User: A phenylalanine on a loop beside the helices marks the site I want to understand on this DinB family protein from Acidobacteriota.

The target sequence is: MLALLQDLVQHKAYANAALLRAIREHEAAAQDDELRQLLHHIILANRFWLMLTLGRPFAREEEARIPESLAGIAARYRETHAQELEWISQAQESDLARMLETPFIPGRSFSVAQALMQVCLHSQGHRAQCASRLRLLGGTPPATDFILWLMERPLADWS

The starting nanobody is: QVQLVESGGGLVQAGGSLRLSCAASGFTIEGKIAAWYRQAPGKEREWVAAIYPIGDGTRYADSVKGRFTISRDNAKNTVYLQMNSLKPEDTAVYYCNVVEIWRGFPWDQYWGQGTQVTVSA

Predicted complex (target, then binder):
Amino acid sequence: MLALLQDLVQHKAYANAALLRAIREHEAAAQDDELRQLLHHIILANRFWLMLTLGRPFAREEEARIPESLAGIAARYRETHAQELEWISQAQESDLARMLETPFIPGRSFSVAQALMQVCLHSQGHRAQCASRLRLLGGTPPATDFILWLMERPLADWS
Amino acid sequence: QVQLVESGGGLVQAGGSLRLSCAASGFTIEGKIAAWYRQAPGKEREWVAAIYPIGDGTRYADSVKGRFTISRDNAKNTVYLQMNSLKPEDTAVYYCNVVEIWRGFPWDQYWGQGTQVTVSA
């Protein structure tokens, strides 16, 4: 289980970086409020589950504030994915079985593995929405298929 | 204005029953998680029951299983807690809680002001 989740988390970082680059390189998309909101929503949800996994507080008011620039959003993605990748690179299978609780979902707990799956699935769904919006604005969505990524496992490129 | 208002509390003898209601206004409860909590004097607030939007799933604290039933009526925008076989240890202020799901993400909670339940021996 650990190796597959490591691949999924690494691919998520790669795919998100590729999407942000494609948006930045198309002026209409870089200025689009809908894309800015969707991009923030992806990372907001990721940070919620990551902070819960790390046992750190989630500063709701600060986290809800959408950065005014695409560069500010990209910085948040880079930091979040670096923290997430560092954590999972040192994780053991037993760490994935640890149960998480949150007052937002009372009476139910989830394993770290389930939280990581939620983050990956959620990001993929909203990345597809961003790709469709980018295409409508005349941009070119990046190729981010997981099975194609597995050919070389390229690293996220935040430049 | 978003508001949750609990009602139906009161004084009851051990072995009796009460039905608590939690009426929501300013938002709809359909598609959201609803829960009941309670706080006895000098104790931390504790979870009692939850009802989830998918599969009509319910969960209960061990101390109330088989005696309490959580339900909801989306048309009346109201959550209920049926409390049967009440014991003196059920004496507490009961609070309604609803979790607002924002784009599939559990973002915020709403709390009522509470209703007192007192169970006499």
């Amino acid at each position: 289980m650990l190796a597959l989740l490591q691949d999924l988390v690494q691919h998520k970082a790669y795919a998100n970086a590729a999407l942000l680059r494609a948006i930045r390189e198309h002026e209409a998309a870089a200025q689009d409020d809908e894309l800015r909101q969707l991009l923030h929503h992806i990372i907001l949800a990721n940070r919620f589950w990551l902070m819960l996994t790390l046992g750190r507080p989630f500063a709701r008011e600060e986290e809800a504030r959408i950065p005014e620039s695409l560069a500010g959003i990209a910085a948040r993605y880079r930091e979040t994915h670096a923290q997430e990748l560092e954590w999972i690179s040192q994780a053991q299978e037993s760490d994935l079985a640890r149960m998480l609780e949150t007052p937002f979902i009372p009476g139910r707990s989830f394993s770290v593995a389930q939280a990581l799956m939620q983050v990956c699935l959620h990001s993929q769904g909203h990345r597809a929405q961003c790709a469709s919006r980018l295409r409508l604005l005349g941009g070119t969505p990046p190729a981010t298929d997981f099975i194609l990524w597995l050919m070389e496992r390229p690293l996220a490129d935040w430049s | 204005q978003v508001q949750l208002v609990e009602s139906g509390g009161g004084l009851v003898q051990a072995g009796g029953s009460l039905r608590l209601s939690c009426a929501a206004s300013g938002f709809t409860i359909e598609g959201k998680i609803a829960a009941w909590y309670r706080q006895a004097p000098g104790k931390e607030r504790e979870w009692v029951a939850a009802i989830y939007p998918i599969g009509d799933g319910t969960r209960y604290a061990d101390s109330v299983k088989g005696r309490f039933t959580i339900s909801r009526d989306n048309a009346k925008n109201t959550v209920y807690l049926q409390m049967n076989s009440l014991k003196p240890e059920d004496t507490a202020v009961y609070y309604c809680n609803v979790v607002e799901i924002w784009r599939g993400f559990p973002w915020d909670q709403y709390w009522g002001q509470g209703t007192q339940v007192t169970v006499s021996a």

How do they meet?

Advisor: Nothing here comes from an assay; the structures and all effects on binding are computed. Numbering runs sequentially along each chain, with no antibody scheme. That phenylalanine, target Phe104, belongs to a loop touched by all three binder CDRs and framework Trp47. CDR3 also reaches a hydrophobic helical patch formed by target Leu44, Ala45 and Phe48. Each trial alters the parent, meaning the best design so far.

User: Binder Arg103 hydrogen-bonds through its backbone to target His41. Should I prioritize R103G when choosing binders to make?

Advisor: Yes, predicted binding rises, and this becomes the parent. The glycine backbone bonds to target Gln118 instead, while binder Ile101 gains target Ile105 and binder Trp102 gains target His126. Glycine's small size and flexibility probably let CDR3 settle differently against the helices.

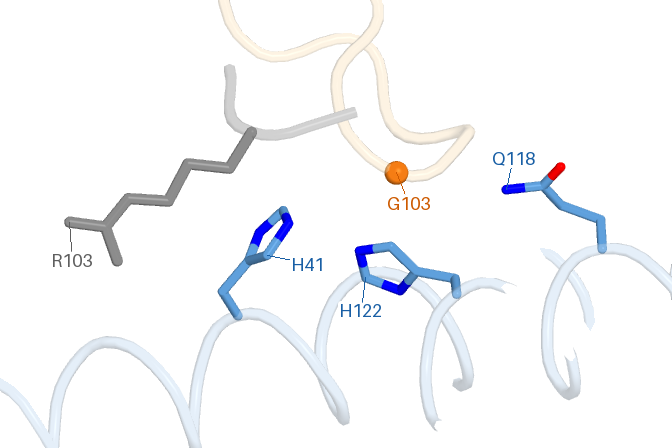
R103G near target His41, Gln118 and His122, with the old binder overlaid on the new pose, the old side chain gray, the new residue orange and target residues blue. Dashes in these pictures mark polar contacts in a single prediction; the text follows the consensus of the predictions, so the two can differ.

User: Binder Val99 only grazes target Phe104. True or false: with V99F, the binder no longer binds as well as the parent.

Advisor: True, it is predicted to bind far less well. The new ring rests against target Phe104, but binder Ile33 loses target Ile105. The added bulk may disturb the fit around the target loop.

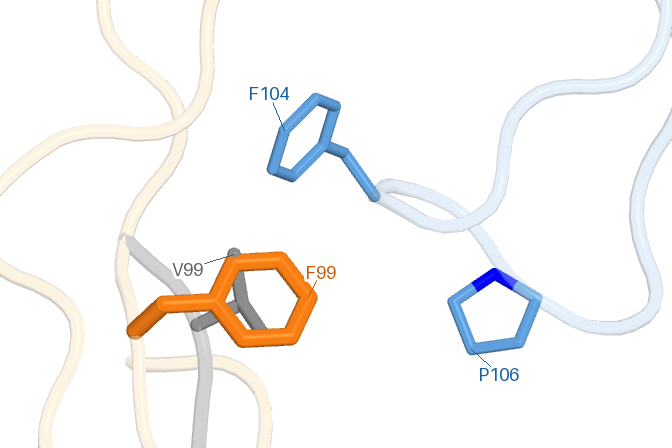
V99F beside target Phe104 and Pro106.

User: Binder Ile33 contacts target Ile105, Val99 grazes target Phe104, and Phe105 covers the helical patch plus target Phe58 and Arg60. What do I33L, V99T and F105D do to affinity?

Advisor: They reduce predicted affinity. The pose shifts, leucine makes only faint contacts, threonine has no stable partner, and aspartate just brushes target His41 and Leu44. A charge facing the hydrophobic patch is a plausible cost, though the trial doesn't isolate it.

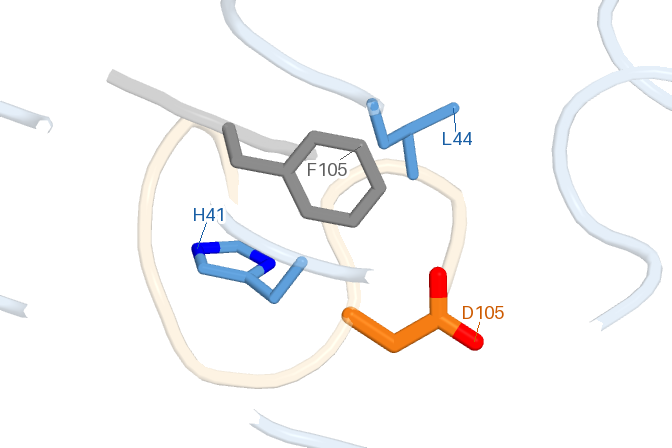
F105D near target His41 and Leu44, with the old binder overlaid on the new pose.

User: Binder Pro106 touches target Phe48 and Phe104, and its backbone bonds to target Arg60. Is binding worse or better with P106Y, plus I33M beside target Ile105?

Advisor: Worse, as modelled. Methionine keeps target Ile105 and adds target Pro106, but tyrosine retains only target Phe104. Losing proline may loosen CDR3, although either change could contribute.

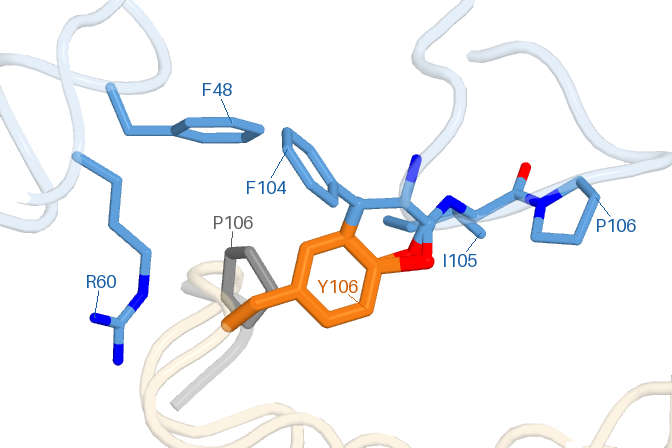
P106Y among target Phe48, Arg60 and Phe104.

User: Should I expect P106T, replacing that same proline alone, to leave binding intact or alter it?

Advisor: Expect it to alter binding for the worse. Threonine also keeps only target Phe104, and binder Gly104 loses its backbone bond to target Trp49. This suggests that proline's constrained backbone helps position its neighbors.

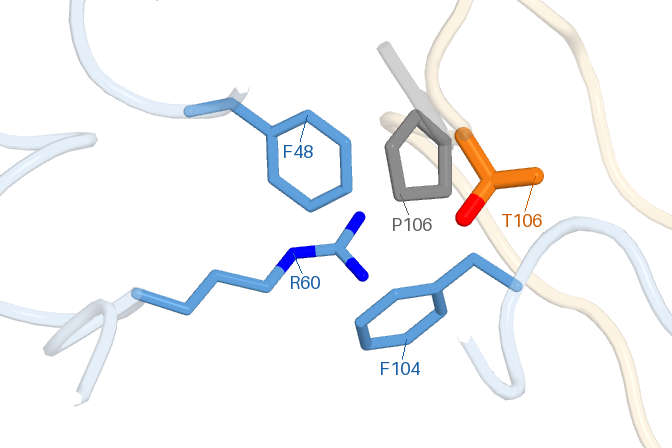
P106T with target Phe48, Arg60 and Phe104.

User: Binder Ala50 lightly touches target Pro106. Should I prioritize A50S?

Advisor: No, deprioritize it; predicted binding falls. Serine makes the same faint contact, so the contacts don't explain the loss.

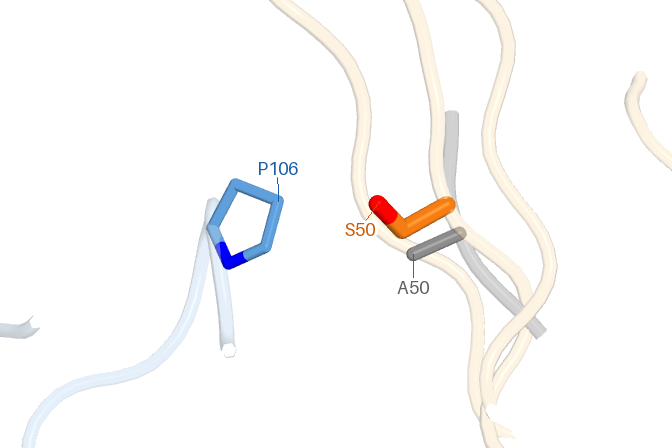
A50S next to target Pro106.

User: Binder Ala35 skims target Pro106, and binder Gly103 bonds to target Gln118. True or false: A35K with G103F binds less well than the parent.

Advisor: True, and the predicted loss is large. Lysine bonds to the backbone of target Pro103 and lies against target Pro106, but phenylalanine gives up the Gln118 bond and hardly reaches target His41. Burying a charge or crowding the CDR3 turn could each be responsible.

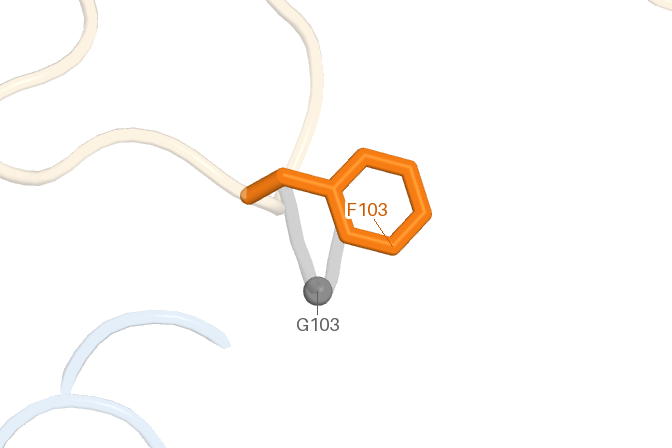
G103F with the old binder overlaid on the new pose and no target residue close enough to draw.

User: Binder Phe105 and Pro106 together span the helical patch and target Phe58, Arg60 and Phe104. What do F105I and P106V do to affinity?

Advisor: They lower computed affinity. Isoleucine keeps only target Leu44 and Phe48. Valine retains target Phe104 and the bond to Arg60, but loses Phe48. Both replacements are hydrophobic, so shape seems to matter too.

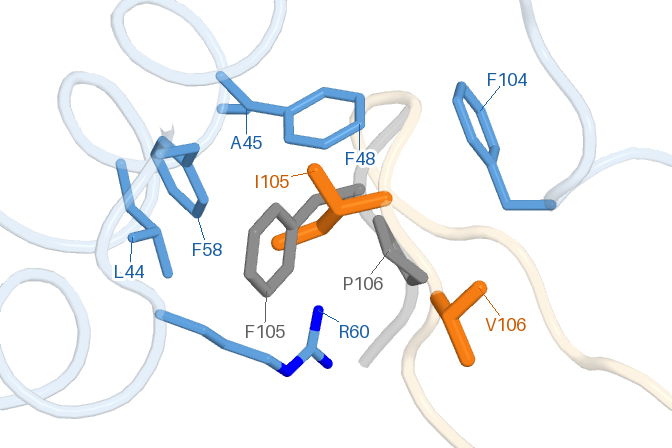
F105I and P106V with target Leu44, Ala45, Phe48, Phe58, Arg60 and Phe104.

User: Binder Arg59 lies against target Gly107, near the similarly charged target Arg108. Is binding worse or better with R59L, plus V99Y at the valine grazing target Phe104?

Advisor: Far worse, by prediction. Leucine contacts target Gly107 and Arg108 without the repulsion, and tyrosine touches target Phe104 and bonds to its backbone. Yet binder Ile33 loses target Ile105, as with V99F, so bulk at position 99 is the likelier problem.

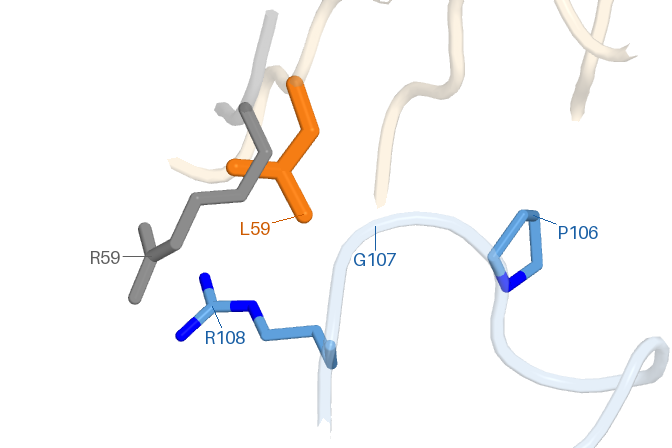
R59L beside target Pro106, Gly107 and Arg108.

User: Binder Tyr52 bonds to the backbone of target Pro106, Ile101 contacts target Ile105, and Gly104 bonds to target Trp49. Should I expect Y52Q, I101E and G104E to leave binding intact?

Advisor: No, expect it to become much worse. No reliable pose emerges, so there are no new contacts to describe. Two carboxylates near largely nonpolar surfaces may be costly, as may losing the tyrosine.

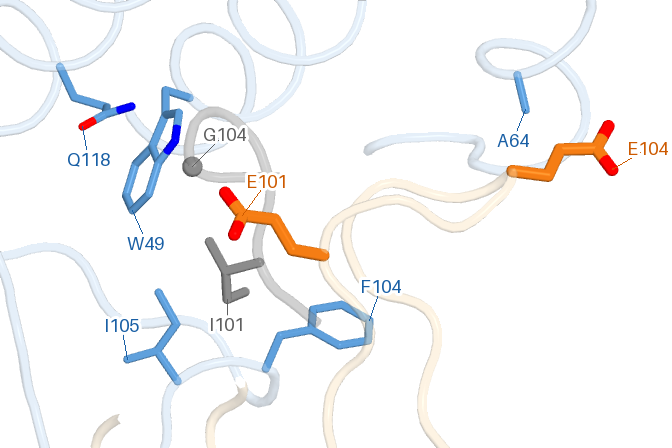
G104E and I101E overlaid on the parent's pose, near target Trp49, Phe104, Ile105 and Gln118.

User: Binder Trp102 rests on target His41 and His126, while binder Tyr52 holds the target loop and Phe105 covers the helical patch. Should I prioritize Y52L, W102L and F105W together?

Advisor: No, predicted binding falls sharply. Binder Leu52 has no lasting contact, Leu102 keeps only target His41, and Trp105 misses target Ala45. The bond to target Gln118 also disappears. Lost hydrogen bonds may contribute, but no single change can be blamed.

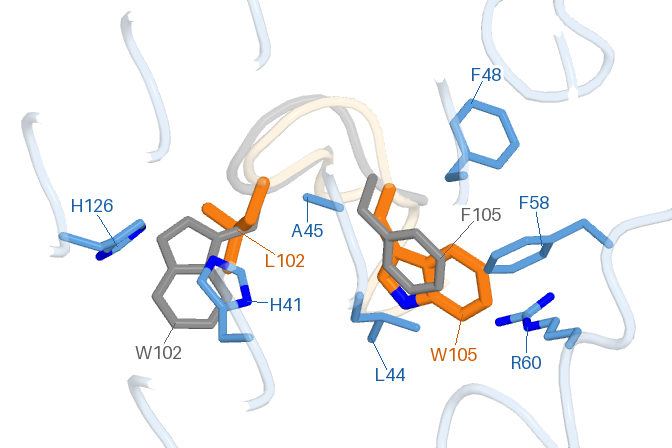
F105W and W102L with target His41, Leu44, Phe48, Phe58, Arg60 and His126.

User: Binder Gln109 touches target Phe104, Ile33 touches target Ile105, and Phe105 sits on the helical patch. True or false: I33L, F105W and Q109H together weaken binding.

Advisor: True, modelled binding is weaker. Histidine contacts target Arg60 and Phe104, but leucine loses target Ile105. Tryptophan meets target Leu44, Arg60 and Ala64, leaving Ala45, Phe48 and Phe58, so the larger ring may fit the patch poorly.

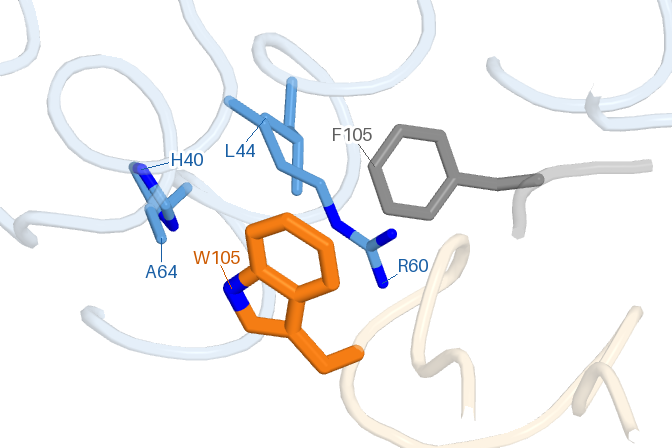
F105W near target His40, Leu44, Arg60 and Ala64, with the old binder overlaid on the new pose.

User: Binder Trp102 meets the two target histidines, Phe105 the helical patch, and Gln109 target Phe104. What do W102N, F105P and Q109I do to affinity?

Advisor: They raise predicted affinity, and all three enter the parent. Asparagine hydrogen-bonds to target His41, proline covers target Leu44, Ala45 and Phe48, and isoleucine keeps target Phe104. Binder Ile101 now reaches that phenylalanine too, and binder Gly103 adds a backbone bond to target Trp49. Adjacent prolines may stiffen CDR3 while preserving hydrophobic contact, but the gain belongs to the combination.

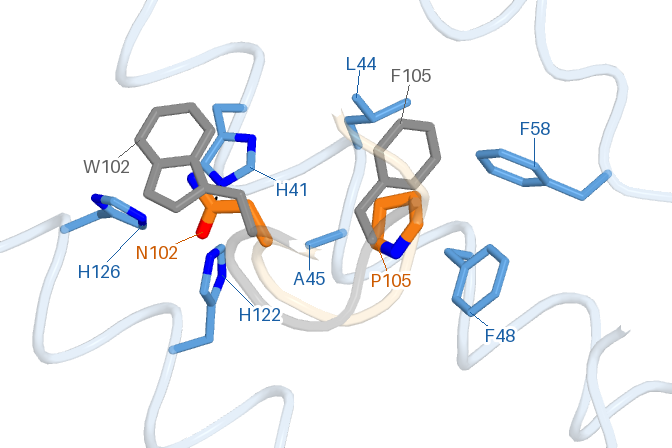
F105P and W102N with target His41, Leu44, Ala45, Phe48 and His126.

User: Binder Tyr52 and Arg59 now hold the target loop from Pro106 to Arg108, with binder Pro105 on the helical patch. Is binding worse or better with Y52R, R59H and P105D?

Advisor: Much worse, in the prediction. The pose shifts, arginine finds no stable partner, and histidine takes over the bond to target Pro106. Aspartate bonds to target His122 instead of covering the patch, again suggesting that this surface disfavors a carboxylate, although the other changes may share the cost.

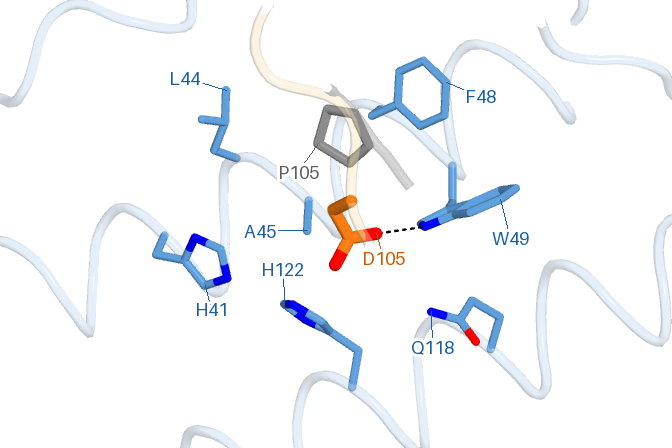
P105D with target Leu44, Ala45, Phe48 and His122.

User: The backbone of binder Gly103 bonds to target Trp49 and Gln118. Should I expect the reversion G103R to leave binding intact?

Advisor: No, expect a large loss. Both bonds give way to one with target His41, and binder Asn102 loses its hold on that histidine. This single change supports the idea that the turn needs glycine to fit closely.

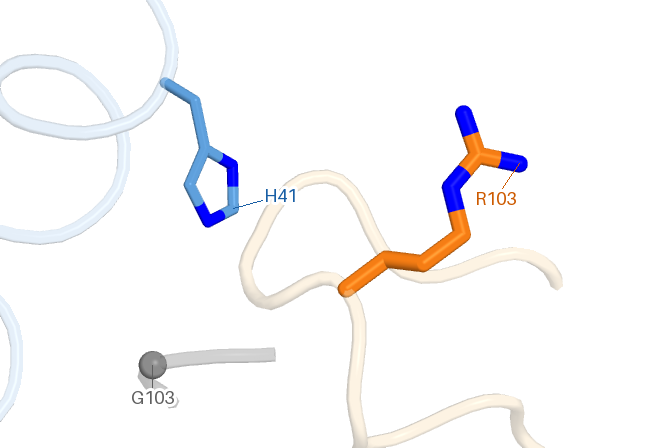
G103R beside target His41, with the old binder overlaid on the new pose.

User: Beside that bonded glycine, binder Gly104 brushes target Phe48, Trp49 and Gln118, while binder Ile33 still contacts target Ile105. Should I prioritize I33L, G103A and G104P?

Advisor: No, computed binding drops steeply. Leucine touches target Ile105 and Pro106, but alanine loses both backbone bonds, and proline meets target His41 and His122. Binder Asn102 again loses target His41. Restricting the glycine pair probably reshapes the turn, though the effects aren't separated.

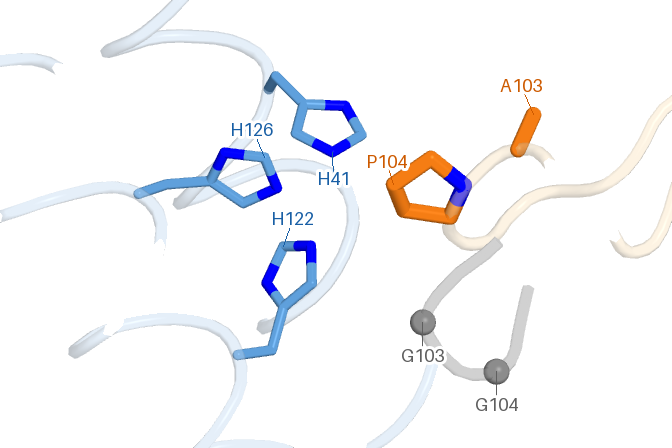
G104P and G103A near target His41, His122 and His126, with the old binder overlaid on the new pose.

User: Binder Gly57 has no consistent target contact, and binder Trp107 leans on target His41. True or false: G57S with W107K binds less well than the parent.

Advisor: False; it is predicted to bind better, and both changes are kept. Serine hydrogen-bonds to target Arg108, while lysine makes no lasting contact. The added bond may help, and the tryptophan contact appears dispensable, but neither change is tested alone.

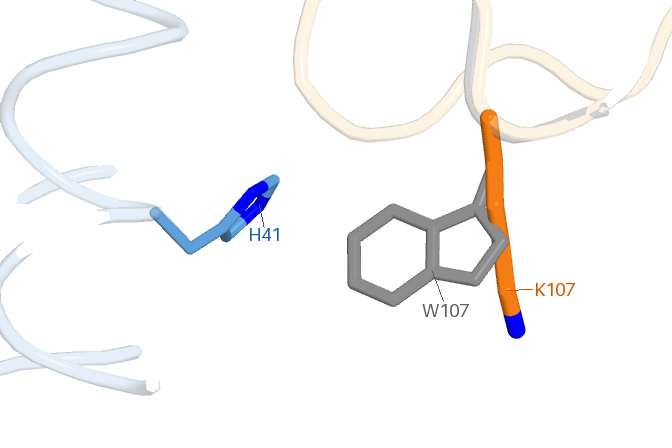
W107K near target His41.

User: Which design is best overall?

Advisor: The one carrying G57S, W102N, R103G, F105P, W107K and Q109I. It is predicted to bind far better than the start, with a confidently modelled interface.

Its sequence is: QVQLVESGGGLVQAGGSLRLSCAASGFTIEGKIAAWYRQAPGKEREWVAAIYPIGDSTRYADSVKGRFTISRDNAKNTVYLQMNSLKPEDTAVYYCNVVEINGGPPKDIYWGQGTQVTVSA

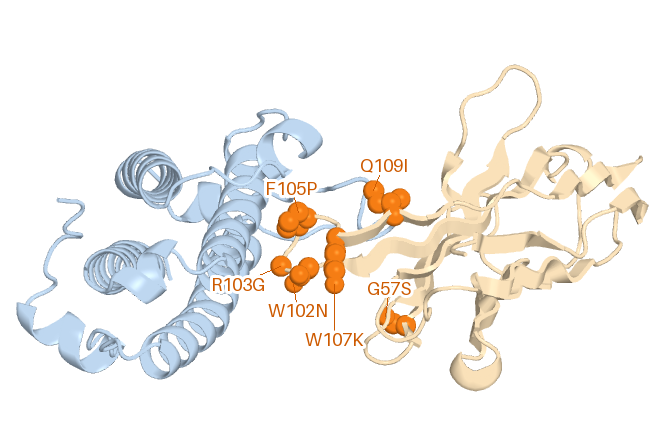
The whole final complex, with the target pale blue, the binder pale orange and side chains that differ from the start as orange spheres.

User: What does this target want from a binder?

Advisor: At the target loop, the predictions favor aliphatic side chains, with binder Ile33, Ile101 and Ile109 around target Phe104 and Ile105. Binder Trp47 and Arg59 cover the rest of that loop, while the hydroxyl-bearing Tyr52 and Ser57 supply hydrogen bonds.

At the helices, they favor a compact CDR3 turn: polar Asn102 for target His41, Gly103 for backbone bonds to target Trp49 and Gln118, and probably Gly104 for flexibility. Nonpolar Pro105 covers the helical patch, and binder Pro106 reaches target Arg60 and Phe104. Single changes most directly support keeping binder Gly103, Pro106, Val99 and Ala50.

The predictions disfavor aromatic bulk at binder position 99 and replacing Gly103 or Pro106. Less certainly, because those changes come in combinations, they also disfavor acidic residues at 101, 104 or 105, tryptophan at 105, and losing Tyr52.